# Side-chain changes in a minibinder against a SnoaL-like domain protein

The starting design is a 65-residue minibinder with four helices, modelled against a SnoaL-like domain-containing protein from leotiomyceta.

Target sequence: MSHSQAIHRFVEFINSADATIGNEFIHESAEFHVPFDEKPLKGVSGYLEMLGMMRAAFPDIQWSVEQIITEGDKVVLRSKTRGTQTGPFMGFAPSGKGFEIVGMNLFTFANGKIVKEQGLPDLFGILVQIGAVKIPL

Starting binder sequence: MSPPLDEETIRLILRVLFPELEYYDSEFRRELVRKYAEQVEKNPELREAFETILRWILERRARRR

Predicted complex (target, then binder):
């Protein structure tokens, strides 16, 4: 499986929350960095915990691939994410509002498996679009 | 009791909302924190939102220790 194919599978994994898909190409000790935690999430189960939080707030959440760039053992994914807030998110009550953001994530591979992911998630963009944070215009 | 919104806790909030700030020099980050401290002082809705975010961050970190 090429690194590009693995990233397409990763998007399938997160869109389905199917651990059996994740187990194919994610190292058991893979580190997934998120801005609200001091320590990275570990492996498929760690990522699924974070995904469960997102799906509780946005049950219709979906990711789509816009671009994949590969270099050696590194892959950059440019993705689009959309969802509708029908549950609590980061302490904010359900708004019924939708969001759409762009994401950029860097994946590191070792022996054909993902061992690390890091990115710059647009949490502020989500919070503004669902009305949790207002910017005067 | 809710933790205070001071420069330390505002810095934590901004780091979660804008993770790219870790790549900026410390003077820029301090100035941004001061500007947000001014905004939360004069904007009750922003202050309430920041308090909500801070409480959520601290509760999550406590669960994951």
């Amino acid at each position: 499986m090429s690194h590009s194919q693995a990233i397409h599978r990763f998007v399938e994994f997160i869109n389905s929350a199917d651990a059996t898909i994740g187990n194919e190409f994610i190292h058991e000790s893979a580190e997934f960095h998120v801005p609200f935690d001091e320590k990275p999430l570990k492996g498929v189960s760690g990522y699924l915990e974070m995904l469960g939080m997102m799906r509780a707030a946005f049950p219709d959440i979906q990711w789509s691939v816009e671009q994949i760039i590969t270099e050696g053992d590194k892959v950059v994914l440019r993705s689009k994410t959309r969802g509708t807030q029908t549950g609590p998110f980061m302490g904010f009550a359900p708004s019924g509002k939708g969001f759409e953001i762009v994401g950029m994530n860097l994946f590191t591979f070792a022996n054909g498996k993902i061992v690390k992911e890091q990115g710059l998630p647009d949490l502020f963009g989500i919070l503004v679009q669902i009305g949790a944070v207002k910017i005067p215009l | 009791m809710s933790p205070p919104l001071d420069e330390e806790t505002i810095r934590l909030i901004l780091r979660v909302l804008f993770p790219e700030l870790e790549y900026y020099d410390s003077e820029f980050r301090r100035e941004l924190v001061r500007k947000y401290a001014e905004q939360v002082e004069k904007n009750p809705e922003l202050r309430e939102a920041f308090e909500t975010i801070l409480r959520w961050i601290l509760e999550r970190r406590a669960r994951r220790r």

The binder rests mainly on target loops and helices. Its Val16, Leu17, Phe18, Pro19 and Glu20, spanning the first two helices, meet target Pro35, Phe36, Leu120 and Phe124. Along its fourth helix, Ala49, Thr52 and Ile53 gather around target Phe92, and Trp56 lies against target Phe36, Met53 and Met90. Binder Arg60 and Arg64 form salt bridges with target Asp37, as does binder Arg61 with target Glu38.

All structures and binding effects here are computed estimates that await experimental testing. Each variant is built on and compared with the baseline, the best design so far, which stays in place unless a replacement is stated. Changes are always in the binder.

## 1. Positions 20 and 57

Changing glutamate 20 to proline and isoleucine 57 to leucine is predicted to weaken binding greatly. Pro20 still meets target Leu120, and Leu57 sits closer against target Phe36, but binder Pro19 and Ile53 lose target Leu120 and Leu127, respectively. A second consecutive proline may distort the second helix.

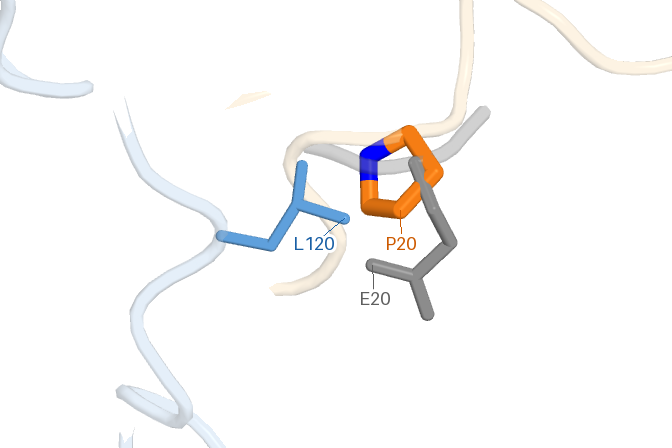
Glutamate 20 to proline beside target Leu120, with the old side chain gray, the new one orange and target residues blue. In every panel, a dashed line is a polar contact in that particular model; only those that persist from model to model count as bonds in the text.

## 2. Positions 18 and 60

Phenylalanine 18 to tyrosine, with arginine 60 to lysine, is predicted to diminish binding sharply. Loop residue 18 no longer rests on target Phe124, perhaps because the added hydroxyl suits this nonpolar spot poorly. Lys60 reaches target Met53 but lacks the salt bridge to target Asp37, and binder Arg61 also loses its bridge.

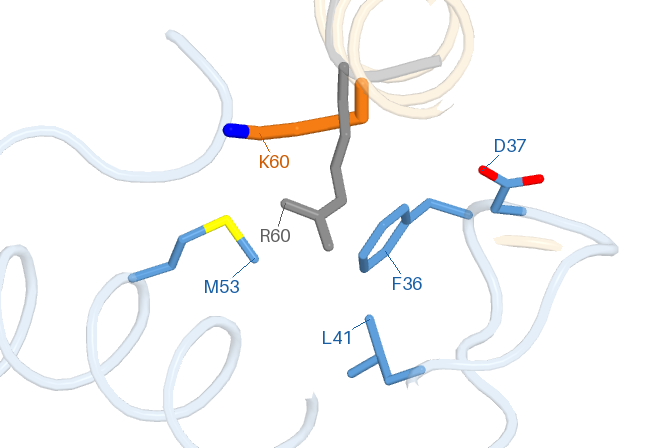
Arginine 60 to lysine near target Phe36, Asp37 and Met53.

## 3. Positions 16 and 60

Replacing valine 16 with isoleucine and arginine 60 with tyrosine is predicted to weaken binding substantially. Ile16 adds target Pro35 to its contact with target Phe36. Tyr60 trades the salt bridge to target Asp37 for a hydrogen bond and reaches target Met53, which binder Trp56 loses. These modest shifts do not explain so large a drop.

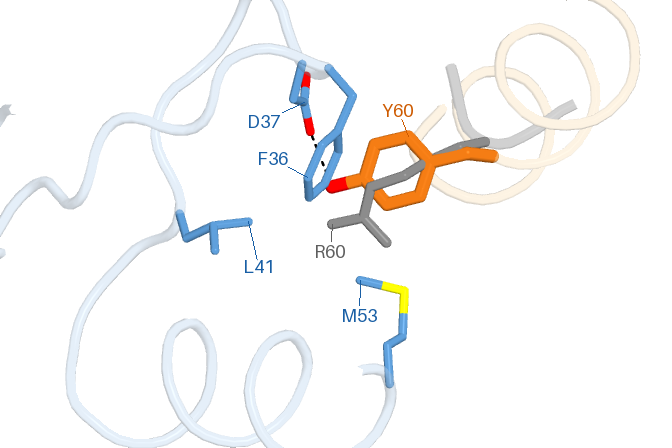
Arginine 60 to tyrosine near target Phe36, Asp37 and Met53.

## 4. Positions 15 and 61

Arginine 15 to aspartate, combined with arginine 61 to tyrosine, is predicted to diminish binding. Residue 15 only grazes target Pro35 in either form. Tyr61 lies against target Asp37 and Glu38 but cannot form a salt bridge. Both changes remove positive charge near an acidic loop, a plausible cost.

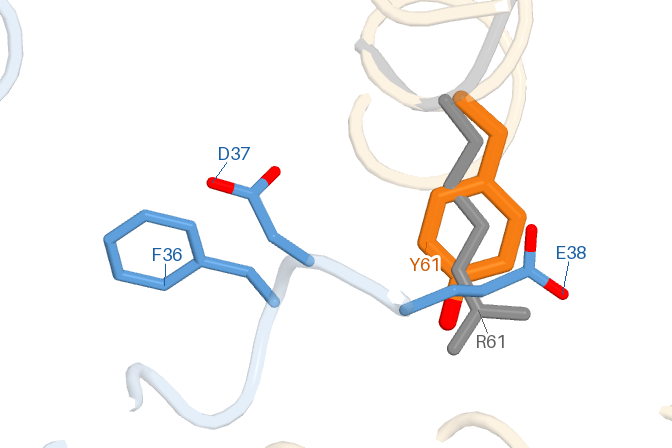
Arginine 61 to tyrosine beside target Phe36, Asp37 and Glu38.

## 5. Positions 56 and 61

Changing tryptophan 56 to valine and arginine 61 to phenylalanine is predicted to weaken binding severely. The complex cannot be modelled reliably, so the new contacts are unknown. Valine is probably too small to span target Phe36, Met53 and Met90, and phenylalanine has no charge to offer target Glu38.

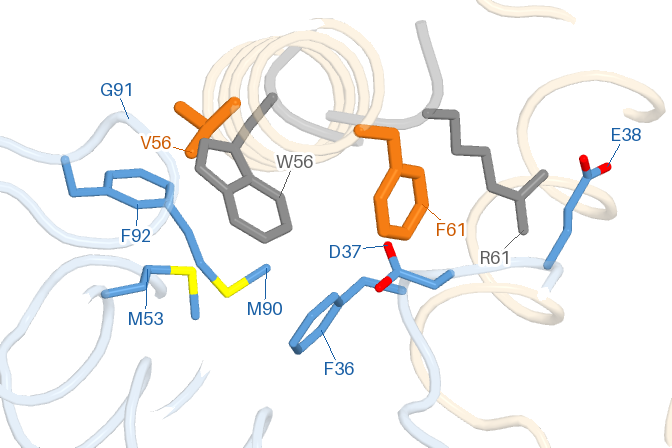
Tryptophan 56 to valine and arginine 61 to phenylalanine, overlaid on the baseline pose near target Phe36, Glu38, Met53 and Met90.

## 6. Positions 16 and 61

Valine 16 to glutamate, with arginine 61 to glutamate, is predicted to diminish binding drastically. Again, no dependable placement emerges. In the baseline arrangement, one new negative charge would face nonpolar target Phe36 and the other acidic target Glu38, both likely unfavorable.

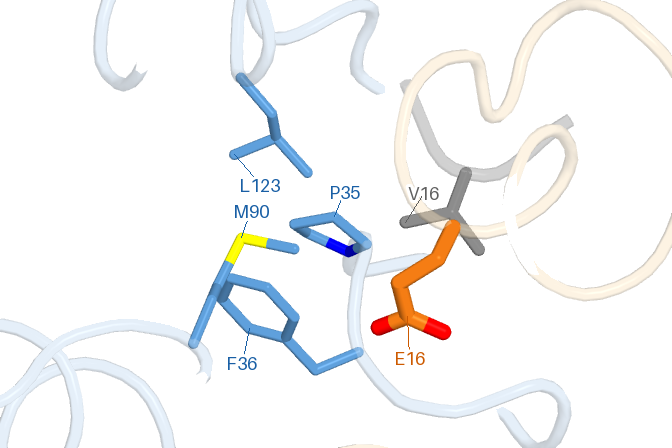
Valine 16 to glutamate near target Pro35, Phe36, Met90 and Leu123.

## 7. Positions 23 and 49

Changing tyrosine 23 to phenylalanine and alanine 49 to serine is predicted to boost binding. Phe23, in the second helix, settles against target Leu120, which tyrosine only brushed. Ser49 keeps its contact with target Phe92 and adds a hydrogen bond to the backbone of target Ala132. Shedding a hydroxyl beside a leucine and adding one near a backbone partner could both help. This variant becomes the baseline.

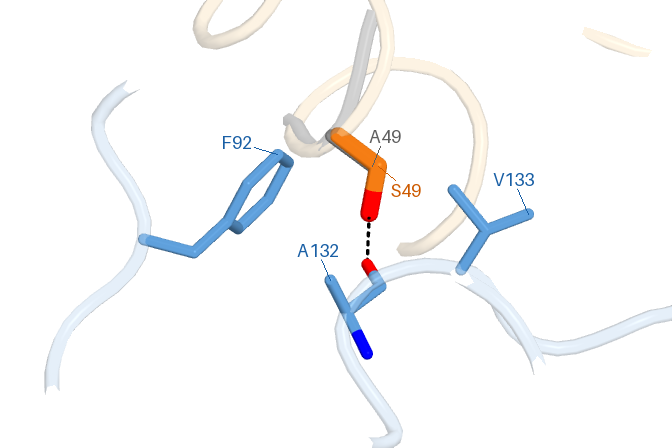
Alanine 49 to serine beside target Phe92, Ala132 and Val133.

## 8. Positions 56 and 61

Tryptophan 56 to histidine, paired with arginine 61 to glutamine, is predicted to weaken binding greatly. The smaller, more polar His56 retains target Phe36 and Met90 but misses target Met53. Gln61 loses both the salt bridge to target Glu38 and a hydrogen bond that Arg61 makes to the backbone of target Phe36 in this baseline.

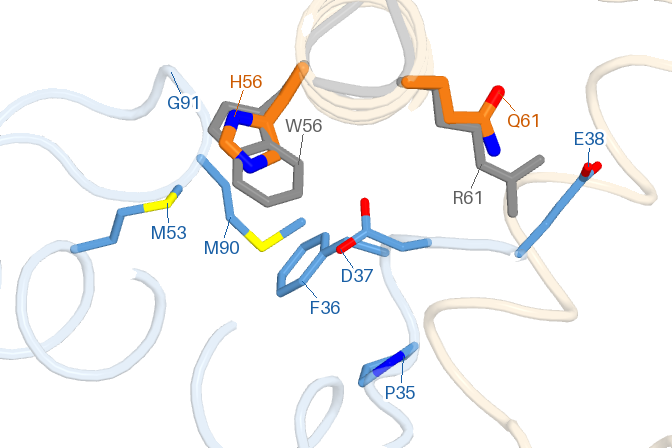
Tryptophan 56 to histidine and arginine 61 to glutamine near target Phe36, Glu38, Met53 and Met90.

## 9. Positions 18 and 60

On the current baseline, phenylalanine 18 to tyrosine with arginine 60 to lysine is predicted to diminish binding. As in variant 2, Tyr18 leaves target Phe124 and Lys60 leaves target Asp37. Binder Tyr36 now meets target Phe124, which may partly explain the smaller penalty.

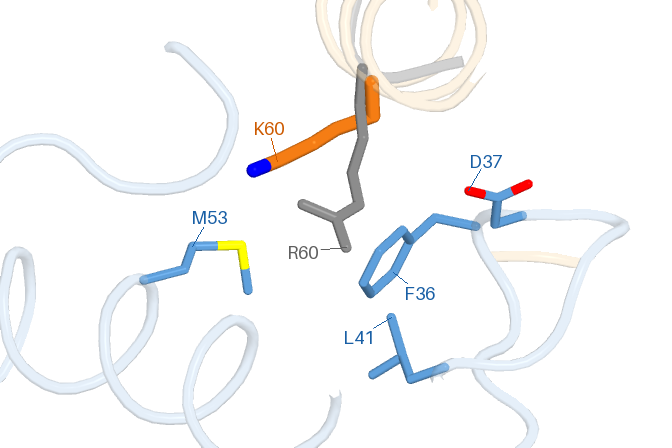
Arginine 60 to lysine near target Phe36, Asp37 and Leu41.

## 10. Positions 49 and 53

Changing serine 49 to aspartate and isoleucine 53 to threonine is predicted to weaken binding considerably. Asp49 gains target Val133 but loses the hydrogen bond to target Ala132. Thr53 only skims target Met90 and Phe92, whereas isoleucine pressed against target Phe92 and Leu127. This hydrophobic patch probably accommodates the added charge and polarity poorly.

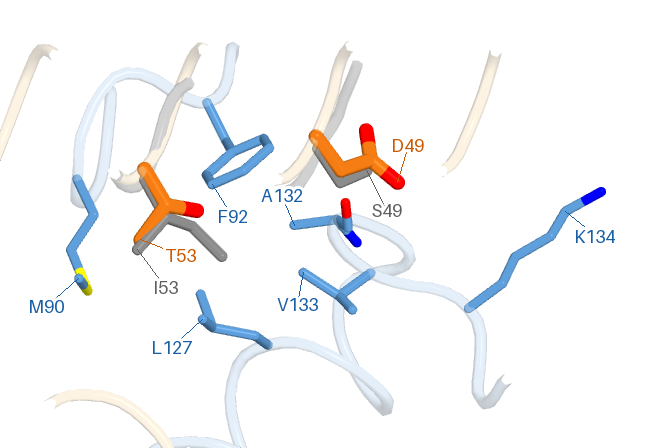
Serine 49 to aspartate and isoleucine 53 to threonine near target Phe92, Leu127, Ala132 and Val133.

## 11. Positions 16 and 17

Valine 16 to leucine, alongside leucine 17 to arginine, is predicted to diminish binding strongly. Leu16 moves from target Pro35 and Phe36 to target Met90 and forms a backbone hydrogen bond with target Phe124, whose side chain Arg17 still touches. Binder Phe18, Pro19 and Phe23 all lose contacts, suggesting that the added bulk or charge displaces this segment.

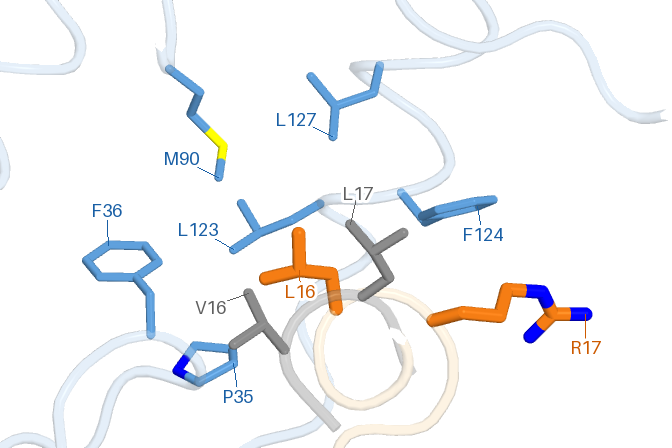
Valine 16 to leucine and leucine 17 to arginine near target Pro35, Phe36, Met90 and Phe124.

## 12. Positions 23 and 60

Returning phenylalanine 23 to tyrosine while changing arginine 60 to glutamate is predicted to weaken binding. Tyr23 again makes only marginal contact with target Leu120. Glu60 keeps target Phe36 but loses target Asp37, which may repel its like charge.

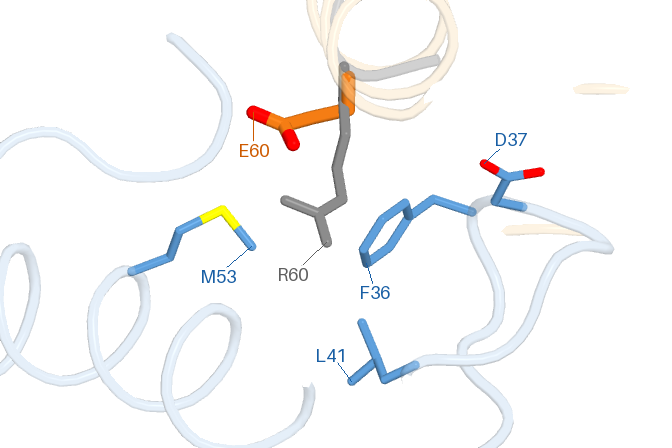
Arginine 60 to glutamate near target Phe36, Asp37 and Met53.

## 13. Positions 46 and 61

Leucine 46 to tyrosine, with arginine 61 to glutamate, is predicted to diminish binding greatly. Tyr46, early in the fourth helix, reaches target Lys134 and Pro136, where leucine had little contact. Glu61 holds no lasting contact, consistent with repulsion from the acidic loop, and binder Val16, Leu17 and Pro19 each lose a partner.

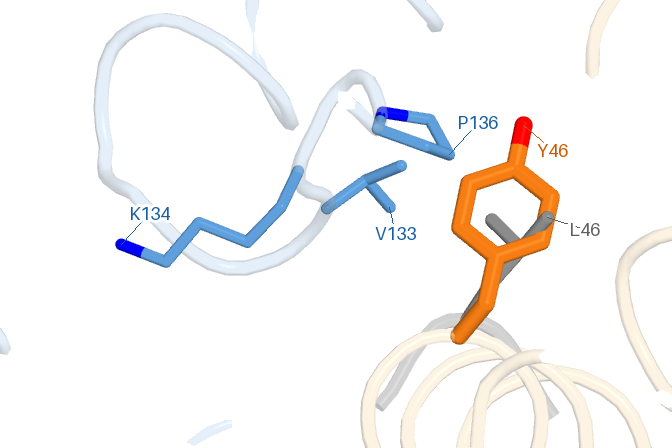
Leucine 46 to tyrosine beside target Val133, Lys134 and Pro136.

## 14. Positions 45 and 52

Changing glutamate 45 to lysine and threonine 52 to serine is predicted to weaken binding. Lys45 loses a faint contact with the like-charged target Lys134. Ser52 keeps target Phe92 and hydrogen-bonds to the backbone of target Met90 and Gly91, but no longer fits against that glycine. The new bonds may not repay the lost methyl group and reversed charge.

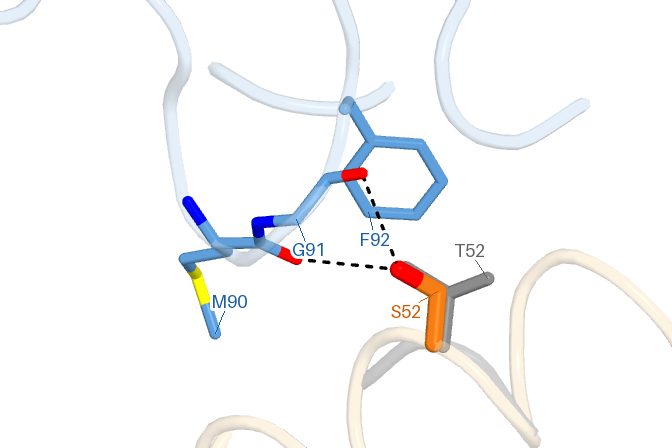
Threonine 52 to serine beside target Met90, Gly91 and Phe92.

## 15. Positions 37 and 60

Alanine 37 to valine, with arginine 60 to tyrosine, is predicted to leave binding about the same. Residue 37, in the third helix, stays clear of the target. Tyr60 lies against target Phe36, Asp37 and Met53, perhaps offsetting its lost salt bridge. Binder Arg61 also loses its bridge to target Glu38, while binder Arg15 gains one. Tyrosine's tolerance here casts suspicion on Ile16 in variant 3, although the baselines differ.

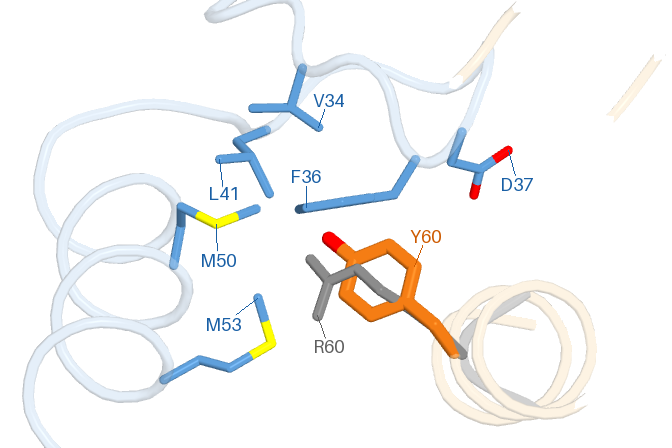
Arginine 60 to tyrosine near target Phe36, Asp37, Leu41 and Met53.

## 16. Positions 46 and 60

Little change in binding is predicted for leucine 46 to phenylalanine with arginine 60 to tyrosine. Phe46 gains target Pro136, and Tyr60 again exchanges its salt bridge for contact with target Met53. Binder Ile53 loses target Leu127, so gains and losses may cancel.

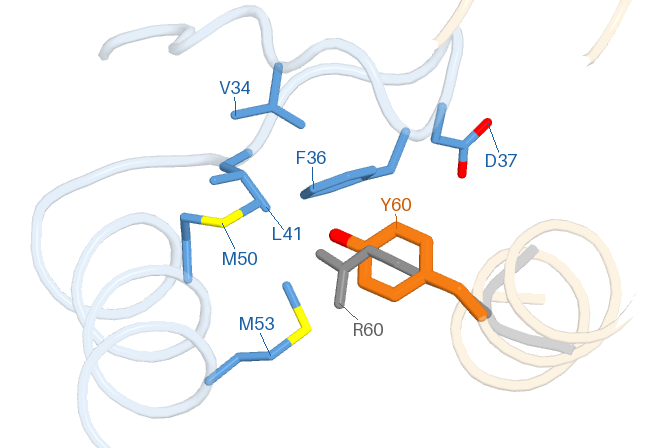
Arginine 60 to tyrosine near target Val34, Phe36, Asp37 and Met53.

## 17. Positions 56 and 61

Changing tryptophan 56 to methionine and arginine 61 to tyrosine is predicted to diminish binding severely. The binder's position becomes too uncertain to assign contacts. Tyr61 accompanied a milder loss in variant 4, hinting that flexible methionine is a poor substitute for the broad tryptophan ring.

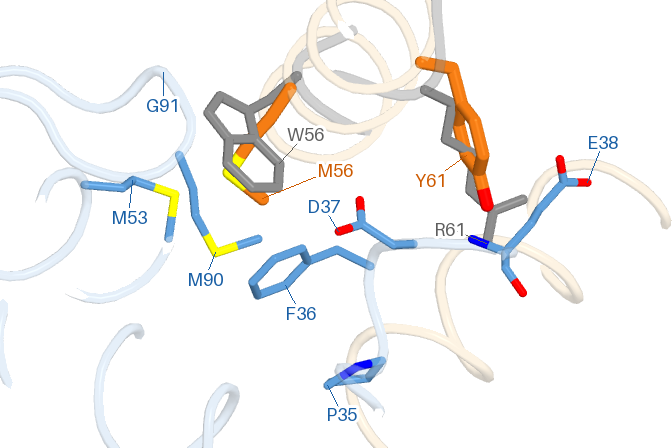
Tryptophan 56 to methionine and arginine 61 to tyrosine, overlaid on the baseline pose near target Phe36, Glu38, Met53 and Met90.

## 18. Positions 28 and 39

Phenylalanine 28 to tyrosine, with glutamine 39 to methionine, is predicted to strengthen binding. Both lie in the third helix, and residue 28 has no persistent target contact in either form. Met39 rests on target Pro136, which glutamine scarcely reached. This nonpolar pairing is a plausible source of the gain, though Tyr28 could act indirectly. This variant becomes the baseline.

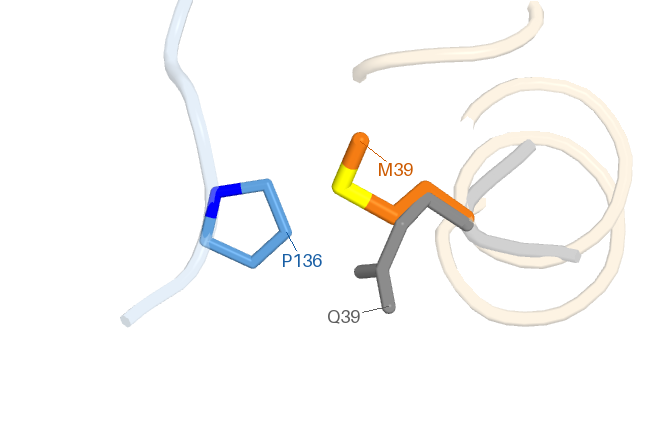
Glutamine 39 to methionine beside target Pro136.

## 19. Positions 18 and 60

Phenylalanine 18 to methionine, with arginine 60 to tyrosine, is predicted to leave binding essentially unaltered. Unlike Tyr18, the nonpolar Met18 stays on target Phe124. Tyr60 once more covers target Phe36, Asp37 and Met53 without a salt bridge.

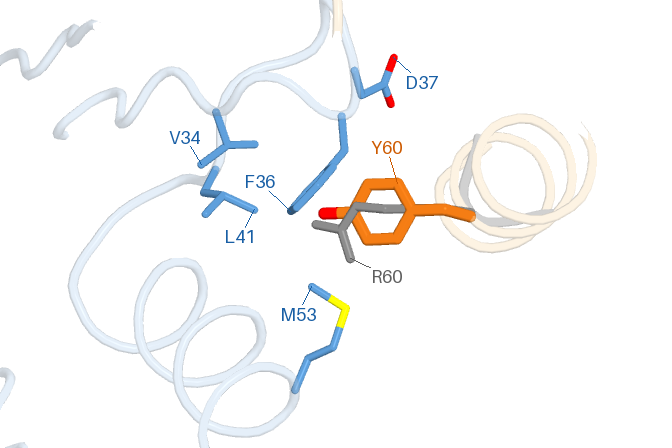
Arginine 60 to tyrosine near target Phe36, Asp37 and Met53.

## The final design and what the target favors

Variant 18 is the best design overall, with a confidently modelled interface, and is predicted to bind more strongly than the start. It carries tyrosine 23 to phenylalanine, phenylalanine 28 to tyrosine, glutamine 39 to methionine and alanine 49 to serine.

Final binder sequence: MSPPLDEETIRLILRVLFPELEFYDSEYRRELVRKYAEMVEKNPELRESFETILRWILERRARRR

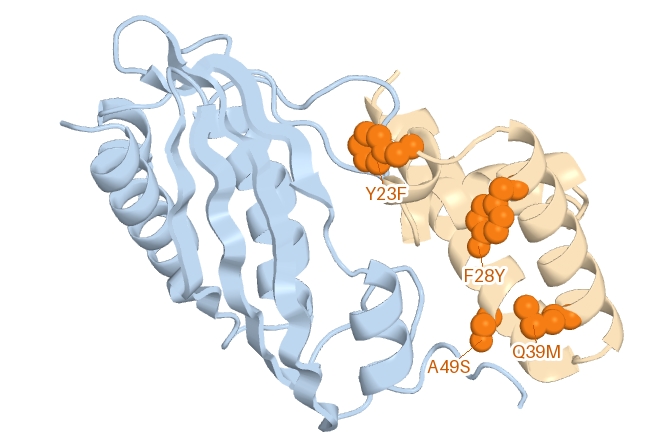
The final complex, with the target pale blue, the binder pale orange and side chains that differ from the start as orange spheres.

Because changes came in pairs, preferences at single positions are inferences. The predictions favor a hydrophobic center, with binder Trp56 spanning target Phe36, Met53 and Met90, and binder Ile53 and Thr52 against target Phe92. They also favor compact binder Val16 by target Pro35 and Phe36, and nonpolar binder residues 17 and 18 on target Phe124, with either phenylalanine or methionine at 18. The designs predicted to improve add binder Phe23 on target Leu120, Met39 on target Pro136 and a small hydrogen-bond donor, Ser49, beside target Ala132.

Facing target Asp37 and Glu38, the predictions favor keeping binder Arg61, although its salt bridge is not always needed. Binder Arg64 also bridges to this loop but is never varied, and position 60 can take arginine or tyrosine. The predictions argue against acidic side chains facing this loop, added charge or polarity on the hydrophobic contacts, proline at binder position 20 and anything smaller than tryptophan at 56.